# Nanobody variants against a Crp/Fnr family regulator

Target, a Crp/Fnr family transcriptional regulator from Pseudomonadota: MKREKTTPSIPSLKQITPFDLLDNPCLHRLVAASRLVRADRGEILIQADEISNCVHVVLDGEVKCLLLAPSGNEKLIRIAGPGEIFGEEAALLGRPAMAMAQASRNTRLLHVPIALIREAMASVPSFAEAMTTRLAAASYEMMLHMQLCIQLSSTQRVAQYLSQLAPEGVEHAEIHLANDKQTIAAQLNLTPETFSRVLSRFVRDGLVTPQGRRSLMLDNLPQLRRAAAH

Starting nanobody, numbered sequentially along the chain: QVQLQESGGGLVQPGGSLRLSCSASGSISRMTLVGWYRQALGKQRELVANILRTGSTNYIDSVKGRFTISRDNAKNMVYLQMNSLKPEDTAVYFCNALNLFLTTGGKPAEYWGQGTQVTVSS

Predicted complex (target, then binder):
């Protein structure tokens, strides 16, 4: 990974929200204290758990913000393109980054020290309001992501329920449901429609085969148990 | 300012399929959320599906497994593939785009299409 030397440059922050709310002397101070960074596609700009103490402003290119699951799967939670910023929440809190940031193409960024952002917020009320609104938007966006995670958790709950009805160490097993599907859904804190939808998905995926009234064949227990764990 | 135009609606039999398209006059790449809403006669407009800029999707329960939303930022297009259509899917379908990070008058920038009619009947 190569980073470009800091050079005096004129990427005009004045054309980028919220920096367009600052007067020229303030913008000059920000640019003078900032560092221009260039990253090639695939380069990691922020490691997870890294403290950067900067707001990152994308001038050109694109950055992906990714969370890593314990399983090693990656979850894309944010994309930042030209004129957009990232990393402000961790920098404002003085906390390590929760997500890895990676360039998805050749990218140029400006690293703006958080101290200068705080000074601008203290002296320019409209800049502080814009930063606050931006944090509210980021919070709402994350809640939208959480809606999907709840749906994936429903899949895990059904997989766990079914796999626990089978003996350990077998690859397939016929099981019997002791309750009707409405009752099972309620036990799992699911609607009957959601339970049925997950079950139908397992049938399509070859994990489950209906055998009769309340009887199922679990056709691939190792895969079903992996779905339950993740 | 973005303008949205829907197409692809029409009359279809139960069990049939339609693909709705939404063409944007400007870039949708920065839109936090793009989606489809529908309004049946005499009812409130309701969400059908939306897709985040990151590609994550959300569907109401009644359409899960039957409808698929996608977005093509390069072409400024949003799609809704509707399979296994039912009479209760009959409605005017509206394309919607929301940028949470751009505000006017304290509200996020939000754009609506004019709607396209989908009718499912035998």
């Amino acid at each position: 990974m190569k980073r470009e030397k800091t050079t005096p440059s004129i990427p005009s922050l004045k054309q980028i929200t919220p920096f367009d709310l600052l007067d020229n002397p303030c913008l000059h101070r920000l640019v003078a204290a900032s560092r221009l960074v260039r990253a090639d596609r695939g380069e990691i700009l922020i490691q997870a758990d890294e403290i950067s103490n900067c707001v990152h402003v994308v001038l050109d290119g694109e950055v992906k913000c990714l969370l890593l699951a314990p399983s090693g799967n990656e979850k894309l939670i944010r994309i930042a393109g030209p004129g957009e910023i990232f990393g402000e929440e961790a920098a404002l809190l003085g906390r390590p980054a929760m997500a890895m940031a990676q360039a998805s193409r050749n990218t140029r960024l400006l690293h703006v020290p958080i101290a200068l952002i705080r000074e601008a917020m203290a002296s320019v009320p409209s800049f502080a309001e814009a930063m606050t609104t931006r944090l509210a938007a980021a919070s709402y966006e994350m809640m939208l992501h959480m809606q999907l995670c709840i749906q994936l958790s429903s899949t895990q709950r059904v997989a766990q329920y079914l796999s626990q009805l089978a003996p350990e160490g077998v690859e397939h097993a016929e099981i019997h449901l002791a309750n009707d599907k409405q009752t099972i859904a309620a036990q799992l804190n699911l609607t009957p429609e959601t339970f049925s939808r997950v079950l139908s998905r397992f049938v399509r995926d070859g994990l489950v085969t209906p055998q009769g009234r309340r009887s199922l064949m679990l056709d691939n227990l190792p895969q079903l148990r992996r779905a339950a764990a993740h | 300012q973005v303008q949205l135009q829907e197409s692809g609606g029409g009359l279809v039999q139960p069990g049939g399929s339609l693909r709705l398209s939404c063409s944007a006059s400007g870039s949708i790449s920065r839109m936090t959320l793009v989606g489809w809403y529908r309004q049946a006669l005499g009812k409130q407009r309701e969400l059908v599906a939306n897709i985040l800029r990151t590609g994550s999707t959300n569907y109401i329960d009644s359409v899960k497994g039957r409808f698929t939303i996608s977005r093509d930022n390069a072409k400024n297009m949003v799609y809704l593939q509707m399979n296994s259509l039912k009479p209760e899917d009959t409605a005017v379908y509206f394309c919607n785009a929301l940028n949470l990070f751009l505000t006017t008058g304290g509200k996020p920038a939000e754009y609506w299409g004019q709607g396209t009619q989908v009718t499912v009947s035998s």

Nothing was measured in the lab: all structures were computed, and each effect was judged from the predicted interface.

## 1. S56T, L100P, F101T

In the nanobody's CDR2, Ser56 hydrogen-bonded to target Lys75, while CDR3's Leu100 and Phe101 covered a target helix from Arg134 to Glu141. Swapping all three was predicted to impair binding severely. No reliable pose emerged, perhaps because proline and threonine offered the helix too little nonpolar surface.

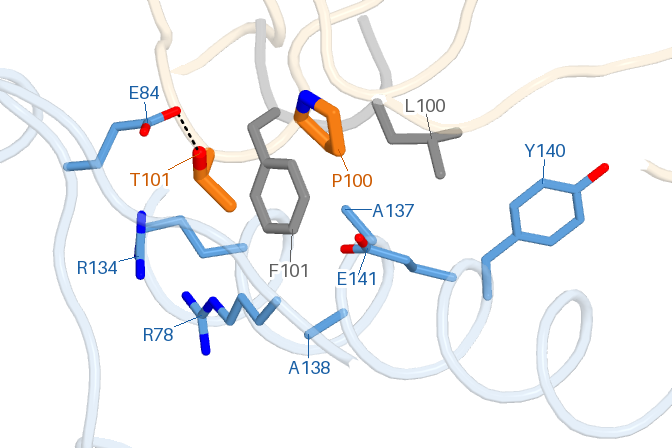
F101T and L100P near target Arg134, Ala137, Tyr140 and Glu141, with old side chains gray, new ones orange and target residues blue. The close-ups each come from a single predicted structure, whose polar contacts are dashed; the text counts only contacts that most of the models share.

## 2. R53M, T54L

CDR2's Arg53 formed a salt bridge with target Glu84 and a hydrogen bond to the Ile79 backbone; Thr54 sat between the target's Leu76–Arg78 strand and His145. The pair of swaps was predicted to be strongly deleterious. The variant could not be placed confidently. Methionine lacks arginine's charge, and leucine may have crowded threonine's niche.

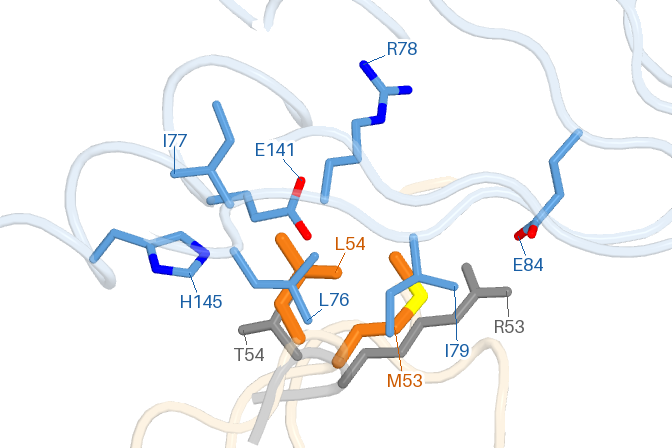
T54L and R53M overlaid on the earlier pose, near target Leu76–Ile79, Glu84 and His145.

## 3. R30K, R53Y, L100R

These swaps replaced CDR1's Arg30, which hydrogen-bonded to the target's Pro82 backbone, along with salt-bridging Arg53 and helix-facing Leu100. Predicted binding fell sharply, and the starting design remained the current lead. Without a dependable pose, lost charge pairing and disrupted nonpolar packing were both plausible causes.

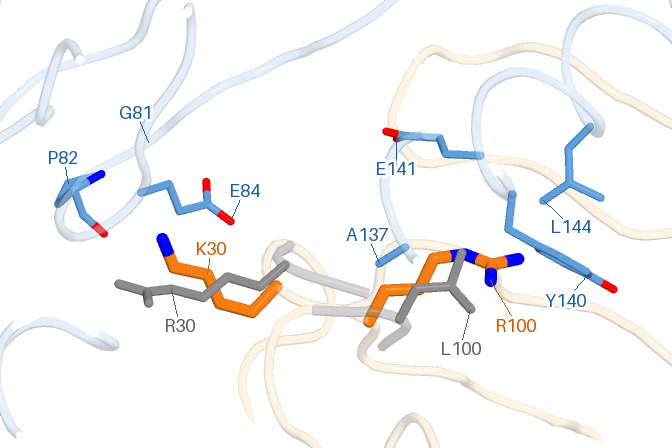
L100R and R30K overlaid on the earlier pose, near target Pro82, Glu84, Ala137 and Tyr140.

## 4. N58S, F101Y, P108A

CDR2's Asn58 hydrogen-bonded to target Gln151, Phe101 lay against target Arg134, Ala137, Ala138 and Glu141, and CDR3's Pro108 made no lasting contact. This variant was predicted to improve binding and became the current lead. Tyr101 kept the ring's packing and added a hydrogen bond to Glu141, a likely but unisolated contribution. Ser58 only grazed target Leu148, and Ala108 stayed clear.

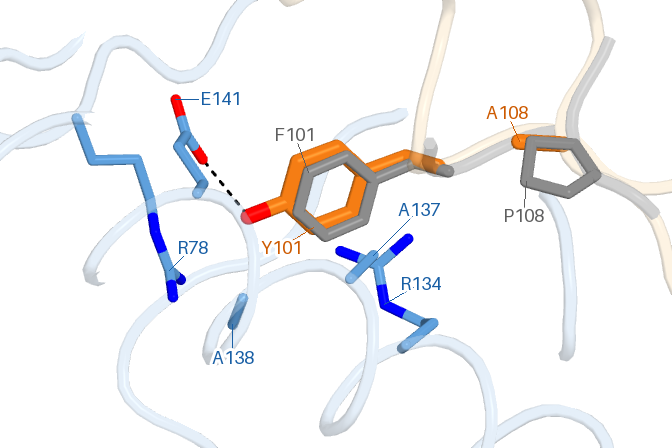
F101Y and P108A, with target Arg134, Ala137, Ala138 and Glu141.

## 5. S56L, T103V

Ser56 still bonded to target Lys75, and CDR3's Thr103 just brushed target Thr133. The two swaps were predicted to be beneficial and were carried forward. Leu56 settled against target His145 and Leu148, Val103 rested on Thr133, and Thr54 gained a hydrogen bond to His145. Added nonpolar contact along the helix apparently outweighed the lost bond to Lys75.

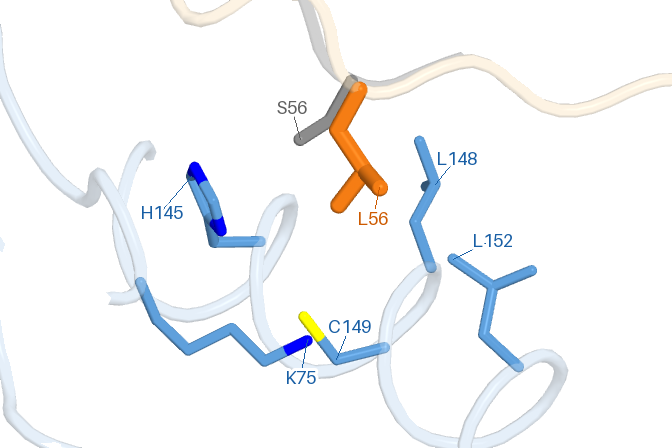
S56L among target Lys75, His145, Leu148 and Cys149.

## 6. I28R, S29D, R30Y, L102V

Of these nanobody residues, only Arg30 engaged the target steadily, through the Pro82 backbone and, in the current lead, a salt bridge to Glu84. Binding was predicted to improve, so all four swaps were kept.

Tyr30 hydrogen-bonded to target Glu62 and Arg105 and lay against Glu62, Ile79 and Gly81, suggesting a site suited to a ring with a polar tip. Arg28 leaned on target Pro82, Asp29 skimmed it, and Val102 made no steady contact. Arg53 exchanged its bond to the Ile79 backbone for a salt bridge with target Glu141.

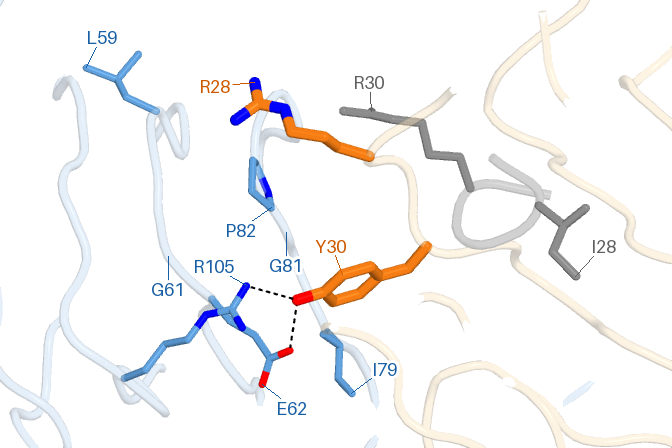
R30Y and I28R near target Glu62, Ile79, Gly81, Pro82 and Arg105.

## 7. T32W, T54V, L56Y

CDR1's Thr32 touched target Glu141, Thr54 sat beside the Leu76–Arg78 strand, and Leu56 covered target His145, Leu148 and Cys149. The predicted effect was strongly deleterious. Trp32 met target Glu84 instead, Tyr56 bonded to target Lys75 and the Leu76 backbone, and Val54 packed much like threonine. Tyr30 lost packing and Arg53 its Glu141 bridge, so the bulkier rings may have shifted the nanobody.

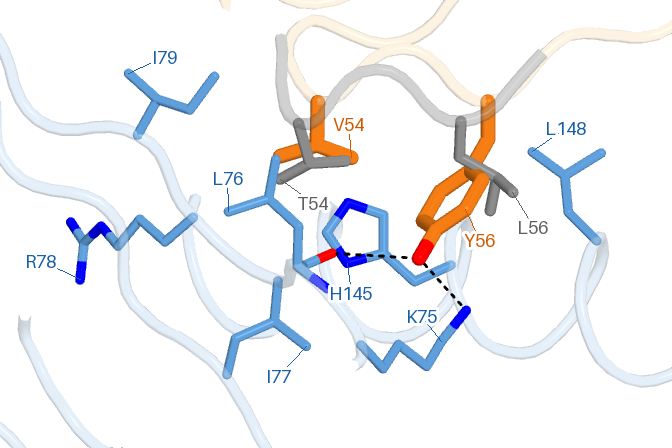
T54V and L56Y near target Lys75–Ile79, His145 and Leu148.

## 8. D29S, Y30R

Asp29 lightly touched target Pro82, while Tyr30 linked target Glu62 and Arg105. Restoring the starting residues was predicted to impair binding. Ser29 made no steady contact. Arg30 formed salt bridges with target Glu62 and Glu84, but lost the ring's packing and brought its positive charge near Arg105, which probably offset them.

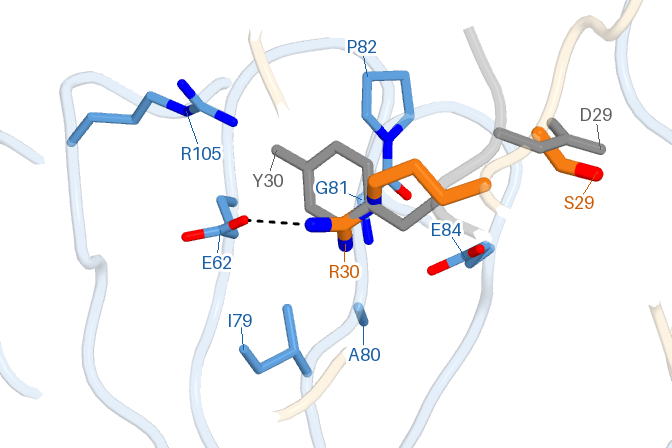
Y30R and D29S near target Glu62, Pro82, Glu84 and Arg105.

## 9. D29N, L56Y, S58K, L100N

Asp29 bordered target Pro82, Leu56 and Ser58 met the helix around target Leu148, and Leu100 contacted target Ala137, Tyr140 and Glu141. Together the swaps were predicted to weaken binding greatly. Asn100 retained only Ala137, and Tyr101 lost target Ala138, so a loosened CDR3 was a likely cause. Tyr56 kept leucine's contacts, while Asn29 and Lys58 touched the target only faintly.

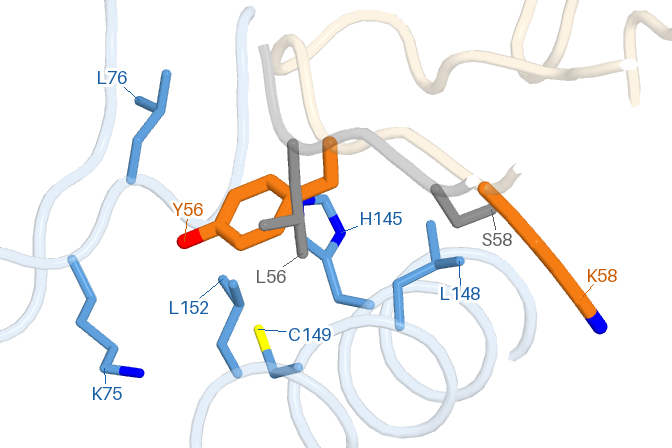
L56Y and S58K near target His145, Leu148, Cys149 and Leu152.

## 10. R53L, L100I

Arg53 bridged target Glu84 and Glu141, and Leu100 lay on the target helix. A large loss of binding was predicted. Ile100 preserved leucine's contacts, whereas Leu53 merely rested against target Ile79. That pointed to the missing salt bridges, although isoleucine's different shape could also have mattered.

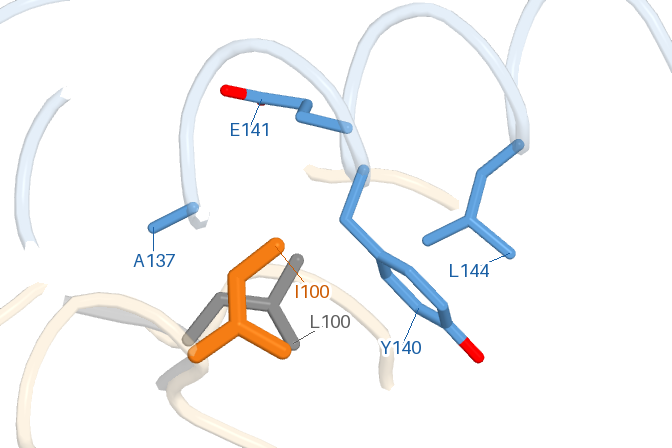
L100I beside target Ala137, Tyr140, Glu141 and Leu144.

## 11. R28L, D29S, Y30R

Arg28 and Asp29 flanked target Pro82, and Tyr30 reached target Glu62 and Arg105. This combination was predicted to be deleterious. Leu28 and Ser29 held no contacts, Arg30 bonded only to the Pro82 backbone, and Arg53 lost target Glu141. CDR1 seemed to have given up most of its hold.

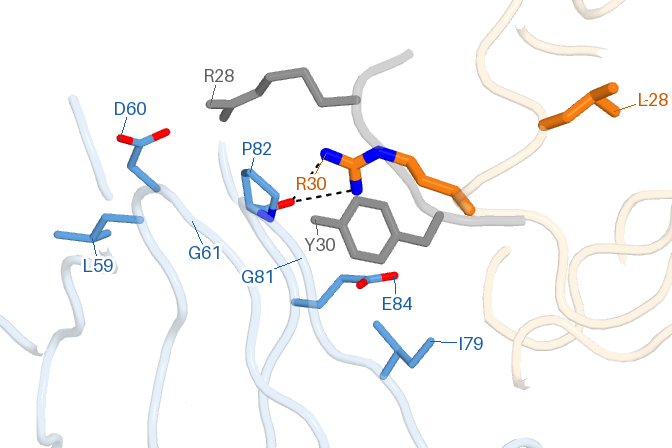
Y30R and R28L near target Ile79, Gly81, Pro82 and Glu84.

## 12. T32A, L33I, L52K, V103I

Thr32 met target Glu141, CDR2's Leu52 covered target Leu144, His145 and Leu148, and Val103 touched target Thr133; Leu33 had no steady partner. The variant was predicted to impair binding drastically. It yielded no trustworthy pose. Placing lysine's charge on a largely nonpolar patch was one suspect among the four swaps.

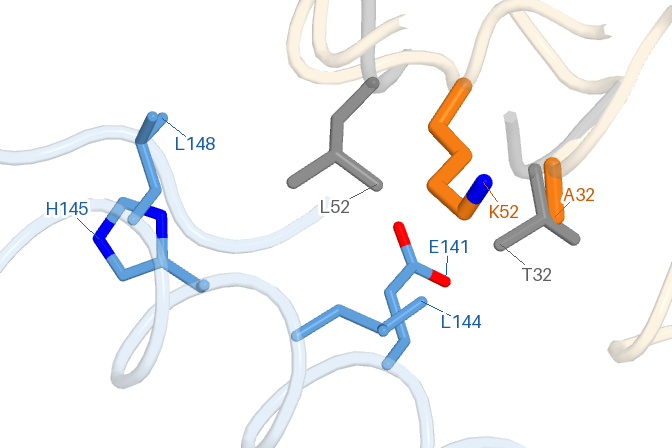
L52K and T32A near target Glu141, Leu144, His145 and Leu148.

## 13. Y30S, V102L

Tyr30 spanned target Glu62, Ile79, Gly81 and Arg105, whereas Val102 had no regular contact. These swaps were predicted to reduce binding. Neither new residue engaged the target, so the missing tyrosine was the likelier cause. Arg53 regained its bond to the target's Ile79 backbone and framework Asp61 paired with target Arg204, without making up the loss.

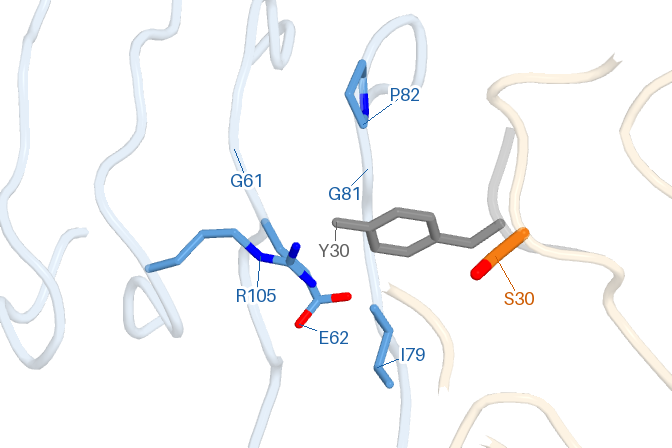
Y30S near target Glu62, Ile79, Gly81 and Arg105.

## 14. R28H, T32L, R53S

Arg28 rested on target Pro82, Thr32 touched target Glu141, and Arg53 paired with both Glu84 and Glu141. The prediction was strongly deleterious, with no credible pose. Serine is too short and uncharged to bridge those glutamates, which may explain it, though the CDR1 swaps could have contributed.

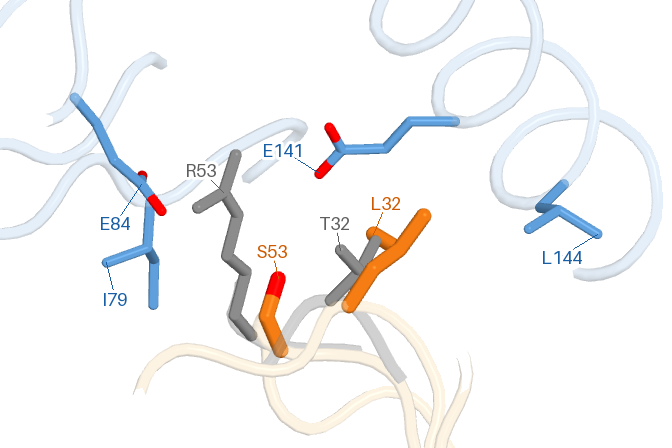
R53S and T32L near target Ile79, Glu84, Glu141 and Leu144.

## 15. Y30F, L52F, S58D, Y101V

Tyr30 hydrogen-bonded to target Glu62 and Arg105, Tyr101 bonded to target Glu141, and Leu52 and Ser58 shared target Leu148. Changing them together was predicted to be highly deleterious. The pose was too uncertain to assign a cause, but both hydroxyls were gone, as was the ring at 101, and a charge had arrived at 58.

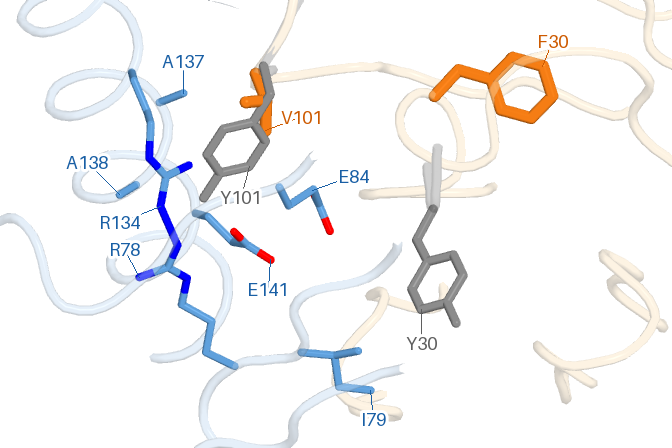
Y30F and Y101V overlaid on the earlier pose, near target Ile79, Arg134, Ala137 and Glu141.

## 16. R28K, Y101W

Arg28 contacted target Pro82, and Tyr101 lay across target Arg134, Ala137 and Ala138 while bonding to Glu141. The swaps were predicted to impair binding. Lys28 lost Pro82, but Trp101 kept tyrosine's contacts and added target Arg78, so the contacts did not clearly explain the decline.

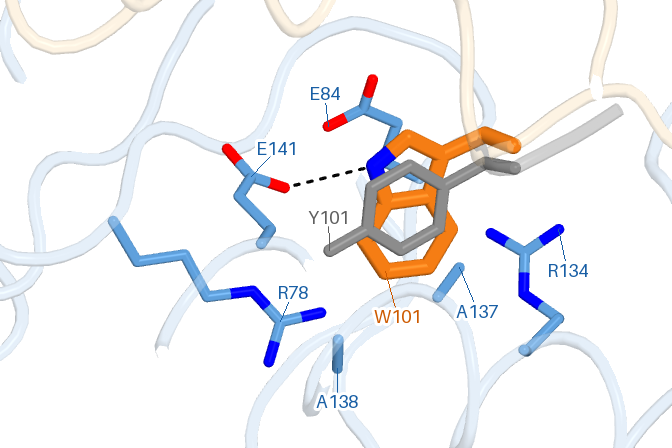
Y101W among target Arg78, Arg134, Ala137, Ala138 and Glu141.

## What the target wants

Variant 6 was the best design, combining I28R, S29D, R30Y, S56L, N58S, F101Y, L102V, T103V and P108A. It was predicted to bind far better than the start, although its modelled interface was only moderately confident.

Final nanobody: QVQLQESGGGLVQPGGSLRLSCSASGSRDYMTLVGWYRQALGKQRELVANILRTGLTSYIDSVKGRFTISRDNAKNMVYLQMNSLKPEDTAVYFCNALNLYVVTGGKAAEYWGQGTQVTVSS

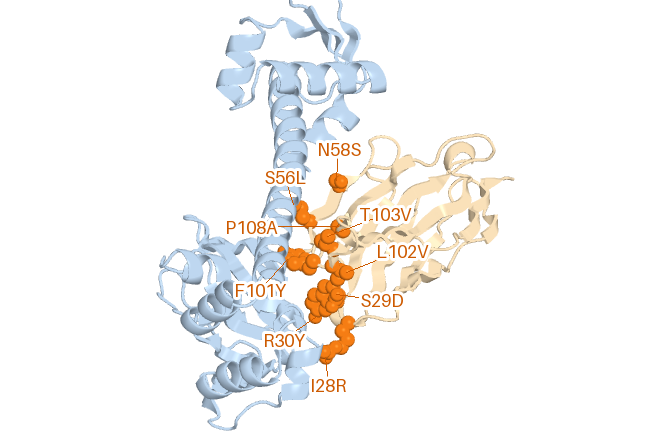
The final complex, with the target pale blue, the nanobody pale orange and side chains that differ from the start as orange spheres.

Along the target's Thr133–Cys149 helix, the predictions favored nonpolar nanobody side chains: leucine at 52, 56 and 100 and valine at 103, with tyrosine at 101 both packing and bonding to Glu141. Beside the helix, they favored Arg53 between target Glu84 and Glu141, Tyr30 linking target Glu62 and Arg105, and Arg28 against target Pro82. Compact residues served at 32, 54 and 58.

The predictions disfavored losing Arg53 or Tyr30, putting polar or charged residues at 52 or 100, and adding bulk at 32, 54 or 58 or a ring at 56. Because every variant combined several swaps, these preferences remain inferences, best supported where they recurred, as at 30 and 53.